# Shaping a nanobody against an anti-sigma factor antagonist

The target was an anti-sigma factor antagonist from *Saccharomonospora*, or possibly one domain of it.

Target sequence: MPELSHSDIPLHTQALDVRTQRRGQTVIVKVHGEIDLSTGGGLERELRQALAATQPPHPLVADLSEVSFIGSSGLAVLLEVSRIAEEKGTQLRVVSARRAVRRPVEAAGLQGALRLHPTLESALTDTV

The starting design was a 123-residue nanobody (VHH), numbered sequentially along its chain rather than by an antibody scheme.

Starting sequence: QVQLVESGGGLVQAGGSLRLSCAASGATGDIFLMTWFRQAPGKEREFVAAVLLRSGWATYLPSVKGRFTISRDNAKNTVYLQMSSLKPEDTAVYYCGGRPRSNNDPDNMYSYWGQGTQVTVSS

Predicted structure:
Amino acid sequence: MPELSHSDIPLHTQALDVRTQRRGQTVIVKVHGEIDLSTGGGLERELRQALAATQPPHPLVADLSEVSFIGSSGLAVLLEVSRIAEEKGTQLRVVSARRAVRRPVEAAGLQGALRLHPTLESALTDTV
Amino acid sequence: QVQLVESGGGLVQAGGSLRLSCAASGATGDIFLMTWFRQAPGKEREFVAAVLLRSGWATYLPSVKGRFTISRDNAKNTVYLQMSSLKPEDTAVYYCGGRPRSNNDPDNMYSYWGQGTQVTVSS
Repeated sequence: MPELSHSDIPLHTQALDVRTQRRGQTVIVKVHGEIDLSTGGGLERELRQALAATQPPHPLVADLSEVSFIGSSGLAVLLEVSRIAEEKGTQLRVVSARRAVRRPVEAAGLQGALRLHPTLESALTDTV
Repeated sequence: QVQLVESGGGLVQAGGSLRLSCAASGATGDIFLMTWFRQAPGKEREFVAAVLLRSGWATYLPSVKGRFTISRDNAKNTVYLQMSSLKPEDTAVYYCGGRPRSNNDPDNMYSYWGQGTQVTVSS
């Protein structure tokens, strides 16, 4: 590919925005945009980095409340991160009340595997 | 493109065991999740168990947890369902399904399905 202009920043900033923050001992990864095949790898890297910074038994929280679409690649990322969290003695908690996120989890039969919370508050007030 | 073929079904007495296999062929490298579903006559299709192909992580329908084990052998492109302590209510046609990473349909079923294999548990 020819060199992009300096106003054409990495593709992830156009489709997916990921920001990591802390509230107390809990690491929160806020995600905005669409999670698909092109953005899933970047999301996985960010979540794995955040999980490495997470001190068990405190959870990692993926705040997807501003995510408008999640495809199979996004589900694969969430499931893999959830498994790694369990191996570390903690958990991944996922925040979304949107049908766009809940429906794919339910359609795949995975509601027992992913801990979905309707609000960030509920994910943060859950006990370890 | 991708074919899924179930085998291992049959007639077994209550308390017995069976191992179902789902052999995948074709362009299978994009599939990340394999699932067993079942359907008894007059009933809705029911999730049974799923496995992440990369890690081997699995999840189960509560009523089969502890009796059924899903596993995979990536070298053979095959997923198994080991069923033990079988009950008459486990009688159904068992289907395997595969979900590729490239599937962007958030509401729809797995992209690939097998033909099903009959399991009949008699008392």

The site lay mainly on two helical stretches of the target, S72 to E86 and R99 to A108, flanked by loop residues such as F69, L110 and A113. Every structure and outcome here is a model's prediction, untested by experiment. All substitutions were in the binder, and each step was compared with the working design, the best so far.

## 1. F32L

The binder's F32, in CDR1, rested against target S72 and A76. Seemingly, the F32L variant's predicted affinity was far lower than that of the starting design, which was retained. No reliable pose emerged. Such small target residues may need a broad, flat ring to cover them.

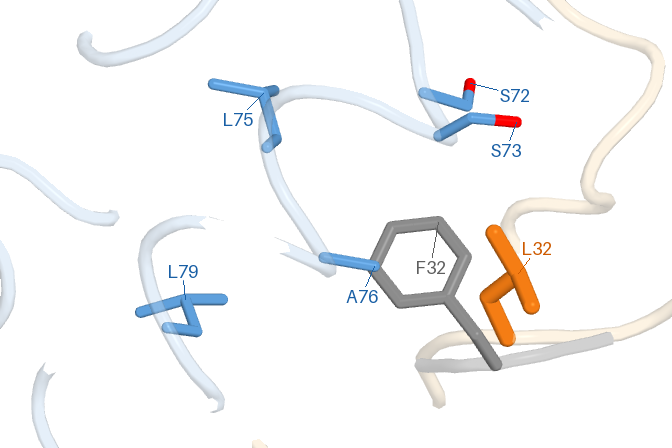
F32L near target S72, A76 and L79, with the old side chain gray, the new one orange and target residues blue. Here and below, any dashes link polar atoms that lie close in one sampled model; some don't hold up in repeat predictions, and the text doesn't count them.

## 2. P100T

The binder's P100, in CDR3, hydrogen-bonded to target S72 through its backbone. P100T was predicted to bind about as well as the working design and was not adopted. Threonine kept the bond, which probably explains the tolerance, although binder P106 lost touch with target P104.

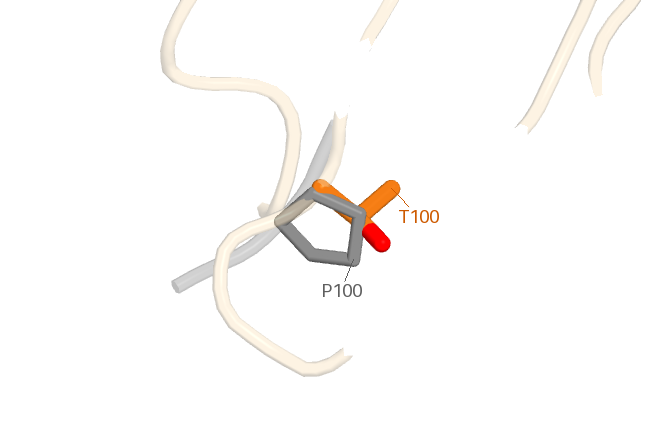
P100T, with no target residue close enough to be drawn.

## 3. L52Y

In CDR2, the binder's L52 lay against target L79. My guess from the modelling was that L52Y greatly weakened binding, and leucine stayed. The variant could not be placed confidently. A larger ring with a polar tip may not fit this leucine-to-leucine contact.

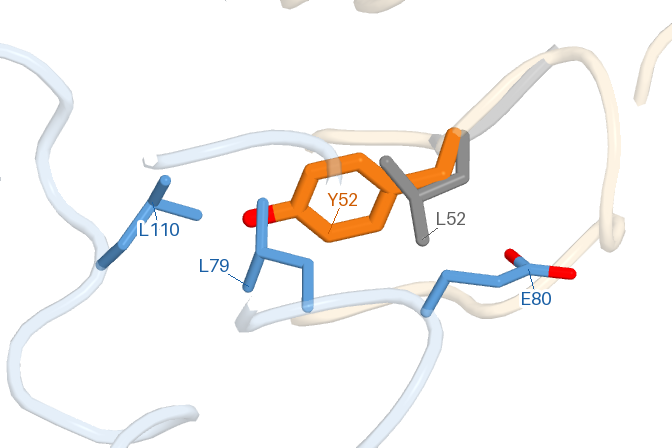
L52Y, laid onto the earlier design's pose, near target L79, E80 and L110.

## 4. P106M

The binder's P106, in CDR3, touched target P104. The P106M variant showed essentially unchanged predicted binding and was set aside. Methionine reached target G71 as well as P104, but the extra reach of a flexible chain apparently brought no net benefit.

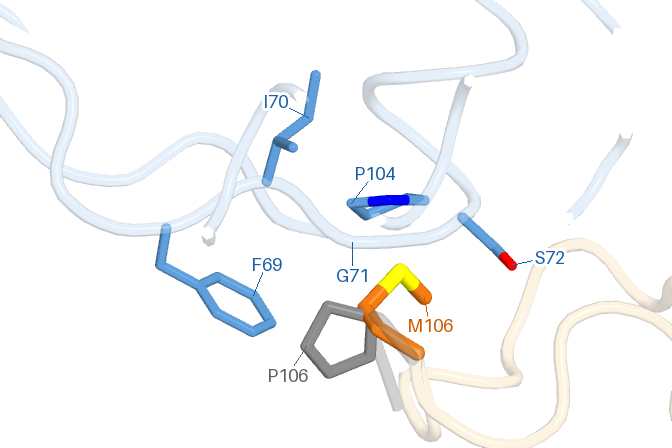
P106M near target F69, G71 and P104.

## 5. R101Y+P106I

The binder's R101, in CDR3, shared a backbone-to-backbone hydrogen bond with target S73, while P106 touched target P104. Predicted affinity was far higher with R101Y+P106I, and this variant became the working design.

Y101 now lay against target S73 and A76, and I106 against R103 and P104. Elsewhere, binder N104 reached target G71, binder M109 met target P104, and binder D107 formed a salt bridge with target R99. A ring and a branched hydrocarbon may have covered the two helices more snugly, but this step could not divide the credit.

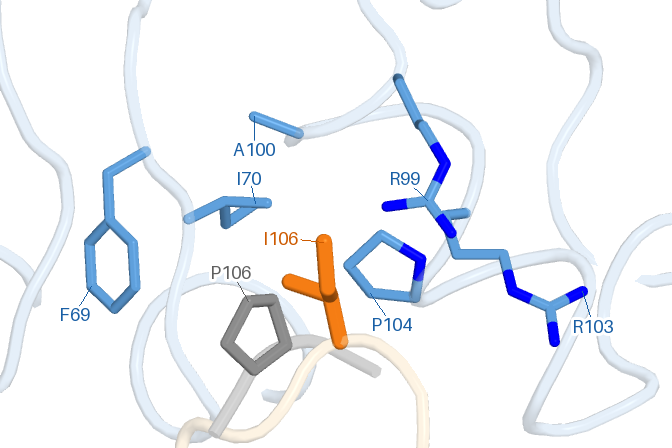
P106I near target F69, R103 and P104.

## 6. P100K+I106R

The binder's P100 bonded through its backbone to target S72, and I106 rested on target R103 and P104. P100K+I106R was likely a far poorer binder by prediction, so both were dropped. No dependable pose was found. An arginine near target R99 and R103 could suffer charge repulsion, though the lysine may also have contributed.

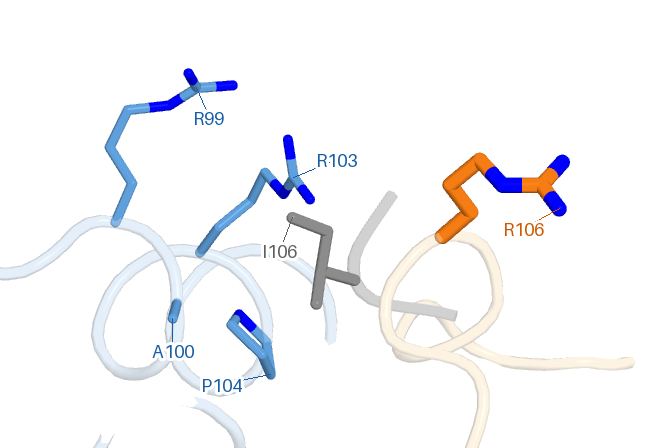
I106R near target R99, R103 and P104.

## 7. W57R+P100S

The binder's W57, in CDR2, covered target L79, R83, E86 and A113 and hydrogen-bonded to E86. P100 held its backbone bond to target S72. My reading of the prediction was that W57R+P100S sharply weakened binding, and neither was kept. The pose was too uncertain to interpret. Losing the broad indole ring was a plausible cause, but serine might also have loosened CDR3.

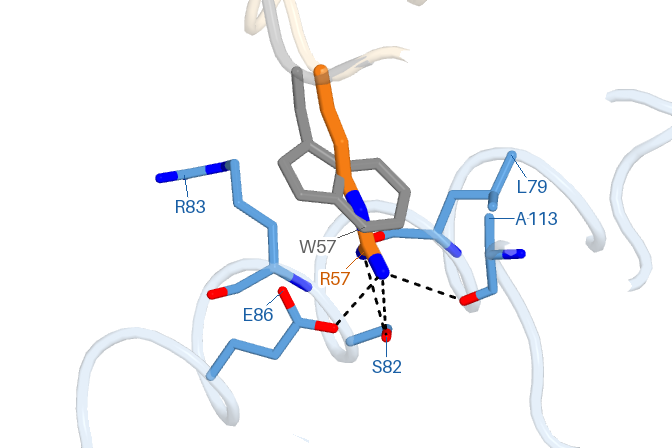
W57R near target L79, R83 and E86.

## 8. T59S+M109F

The binder's T59, in CDR2, touched target A113, while M109, in CDR3, lay on target P104, A107 and A108. The T59S+M109F variant showed reduced predicted binding and was discarded.

S59 only grazed target L110 and A113. F109 added target L75 to the methionine's contacts, but binder W57 lost its hydrogen bond to target E86. Either the missing threonine methyl or the bulkier ring could have been responsible.

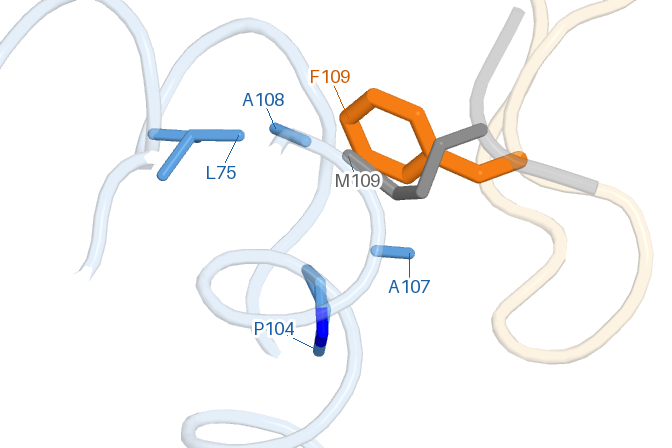
M109F near target L75, P104, A107 and A108.

## 9. I106P

The binder's I106 sat against target R103 and P104, and I106P restored the original proline while leaving Y101 in place. Seemingly, computed affinity was lower, so isoleucine stayed. Proline touched the same two residues, so the contacts did not explain the drop. The comparison nevertheless suggested that isoleucine had supplied some of the gain in step 5.

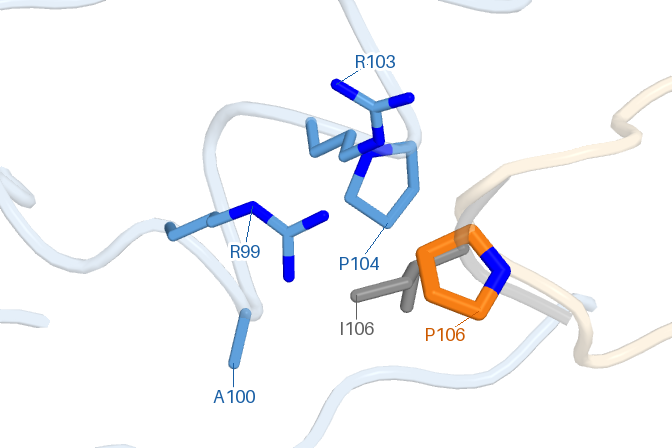
I106P near target R99, A100, R103 and P104.

## 10. M109P

The binder's M109 contacted target P104, A107 and A108. M109P was likely a better binder, according to the model, and became the working design. Proline kept the two alanines but gave up P104. Since fewer residues were touched, the benefit may have come from proline holding CDR3 in a suitable shape.

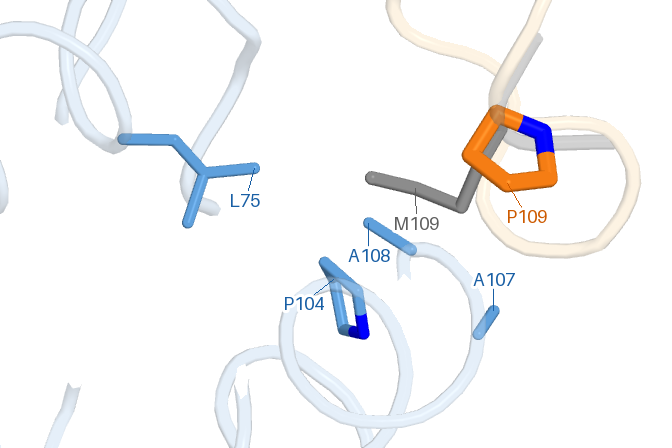
M109P near target P104, A107 and A108.

## 11. T59D+Y110I

The binder's T59 touched target A113. Y110, in CDR3, leaned on target A108 and hydrogen-bonded to its backbone. My guess, following the prediction, was that T59D+Y110I greatly weakened binding, and both were rejected.

D59 still touched A113, whereas I110 made no consistent contact with the target. Losing the tyrosine's reach and hydrogen bond could account for this, as could placing a charge beside a nonpolar patch. The two effects were not separated.

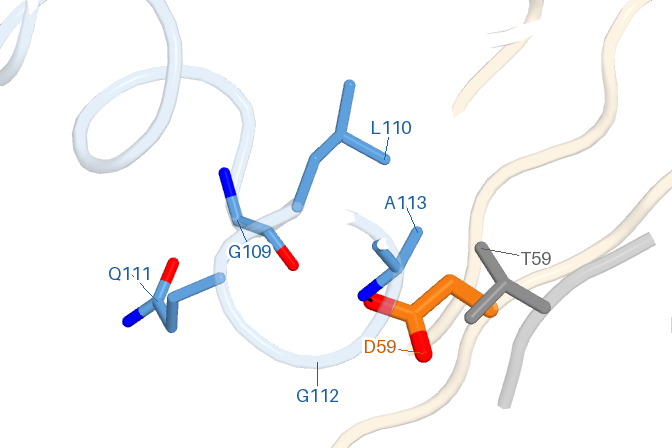
T59D near target G109, L110 and A113.

## 12. I106P

The binder's I106, still against target R103 and P104, was again changed to proline, now with P109 present. This I106P variant showed about the same predicted binding, and the working design stood.

Proline touched only P104. Binder L52 and R54 also lost contact with target E80, and R54 lost a salt bridge to target E44, at little apparent cost. Isoleucine's advantage thus seemed to depend on the rest of the loop, perhaps mattering less once P109 restrained it.

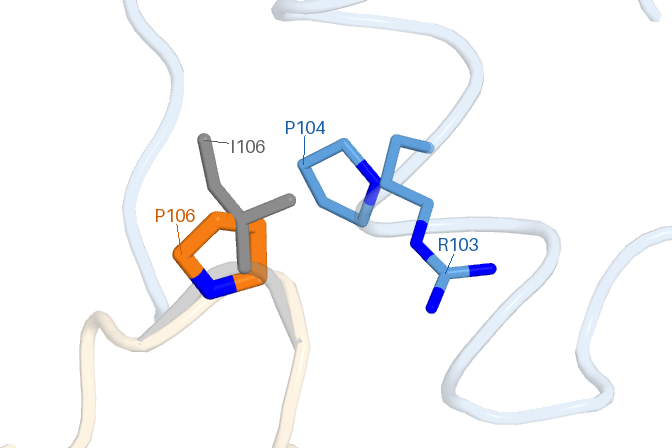
I106P near target R103 and P104.

## 13. W57R

The binder's W57, spanning target L79, R83, E86 and A113 with a hydrogen bond to E86, was now replaced on its own. The W57R variant's predicted affinity was far lower, and tryptophan stayed.

Arginine hydrogen-bonded to target S82 and the L79 backbone, touched R83 and formed a salt bridge with E86. However, salt bridges from binder R54 to target E80 and from binder D107 to target R99 disappeared. The new polar bonds probably could not replace the ring's broad nonpolar cover, a loss that may also explain step 7.

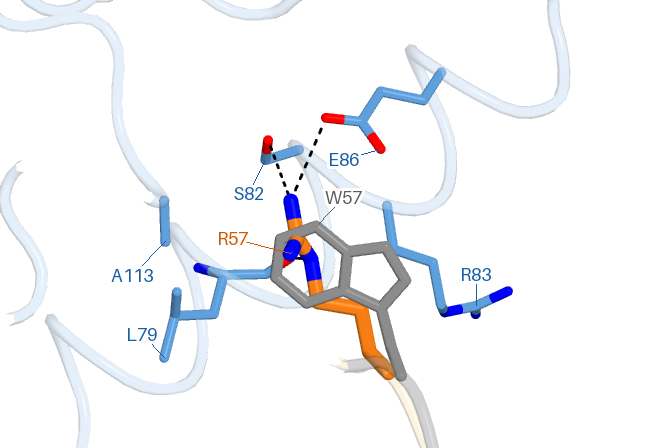
W57R near target L79, S82, R83 and E86.

## 14. N103T

The binder's N103, in CDR3, used its backbone to hydrogen-bond to target S72. N103T was predicted to be a far poorer binder and was not carried forward.

Threonine kept that bond and added one to the S72 backbone. Yet binder S55 lost a hydrogen bond to target E80, Y101 its packing on target S73, and N104 its contact with target G71. Threonine branches close to the backbone and may have distorted the loop, shifting the wider interface.

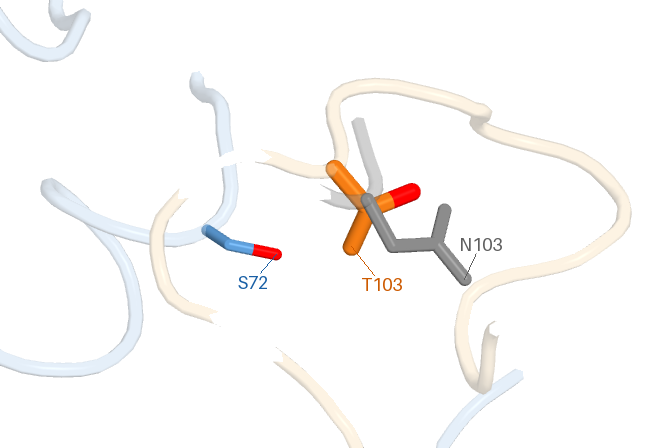
N103T near target S72.

## 15. R99M

The binder's own R99, in CDR3, hydrogen-bonded to target S72. My reading of the model was that R99M strengthened binding, and it became the working design.

Methionine packed against target S72 and L75. Binder L33 reached target L79, while binder Y101 and N103 gained backbone-to-backbone bonds with target S73 and S72, respectively. Binder L52 and R54 lost their contacts with target E80, and R54 its salt bridge to target E44. An uncharged chain probably suited the surface around L75 and let CDR3 settle closer.

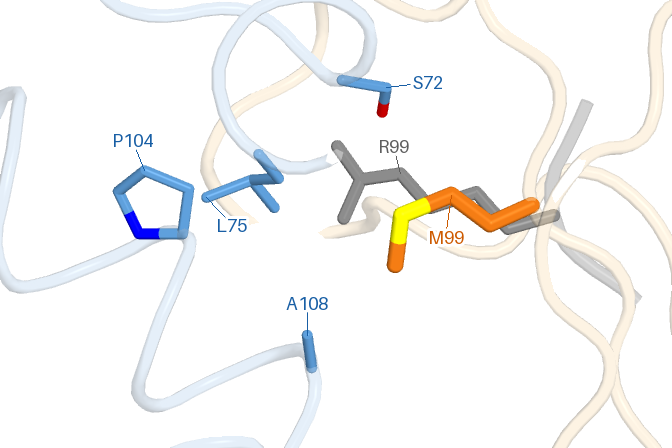
R99M near target S72, L75, P104 and A108.

## The final design and what the target wants

The best design carried R99M+R101Y+P106I+M109P, all in CDR3. It was predicted to bind far better than the starting design, with a confidently modelled interface.

Final sequence: QVQLVESGGGLVQAGGSLRLSCAASGATGDIFLMTWFRQAPGKEREFVAAVLLRSGWATYLPSVKGRFTISRDNAKNTVYLQMSSLKPEDTAVYYCGGMPYSNNDIDNPYSYWGQGTQVTVSS

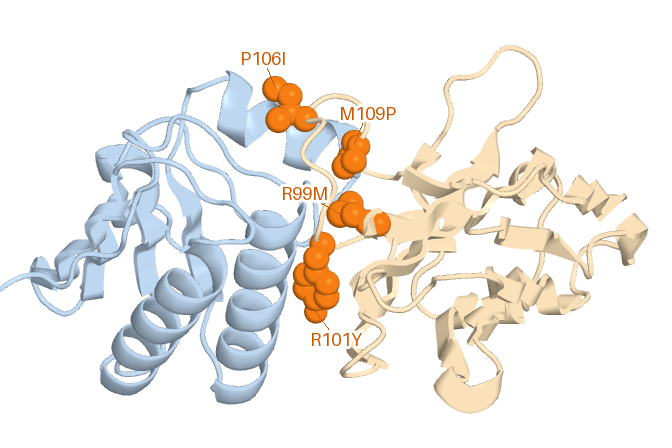
The final complex, with the target pale blue, the binder pale orange and side chains that differ from the start as orange spheres.

Along the target's S72 to E86 helix, the predictions favored well-fitted, largely nonpolar cover: binder F32 over S72 and A76, M99 against L75, L52 against L79, and W57 across L79 to E86. Binder Y101 also covered A76, though its benefit was never tested alone. Backbone bonds from binder positions 101 and 103 held target S73 and S72, with asparagine preferred to threonine at 103.

On the other helix, the predictions favored binder P109 against target A107 and A108. Isoleucine was a reasonable choice at binder 106, although proline matched it once P109 was present. Binder D107 paired with target R99 and R103, and binder T59 and Y110 seemed worth keeping, though each was changed only alongside another residue.

The predictions argued against shrinking the ring at binder 32, putting tyrosine at 52, trading the tryptophan at 57 for arginine, or adding positive charges at 100 and 106 together. Overall, they favored nonpolar fit and a well-shaped CDR3 over additional polar bonds.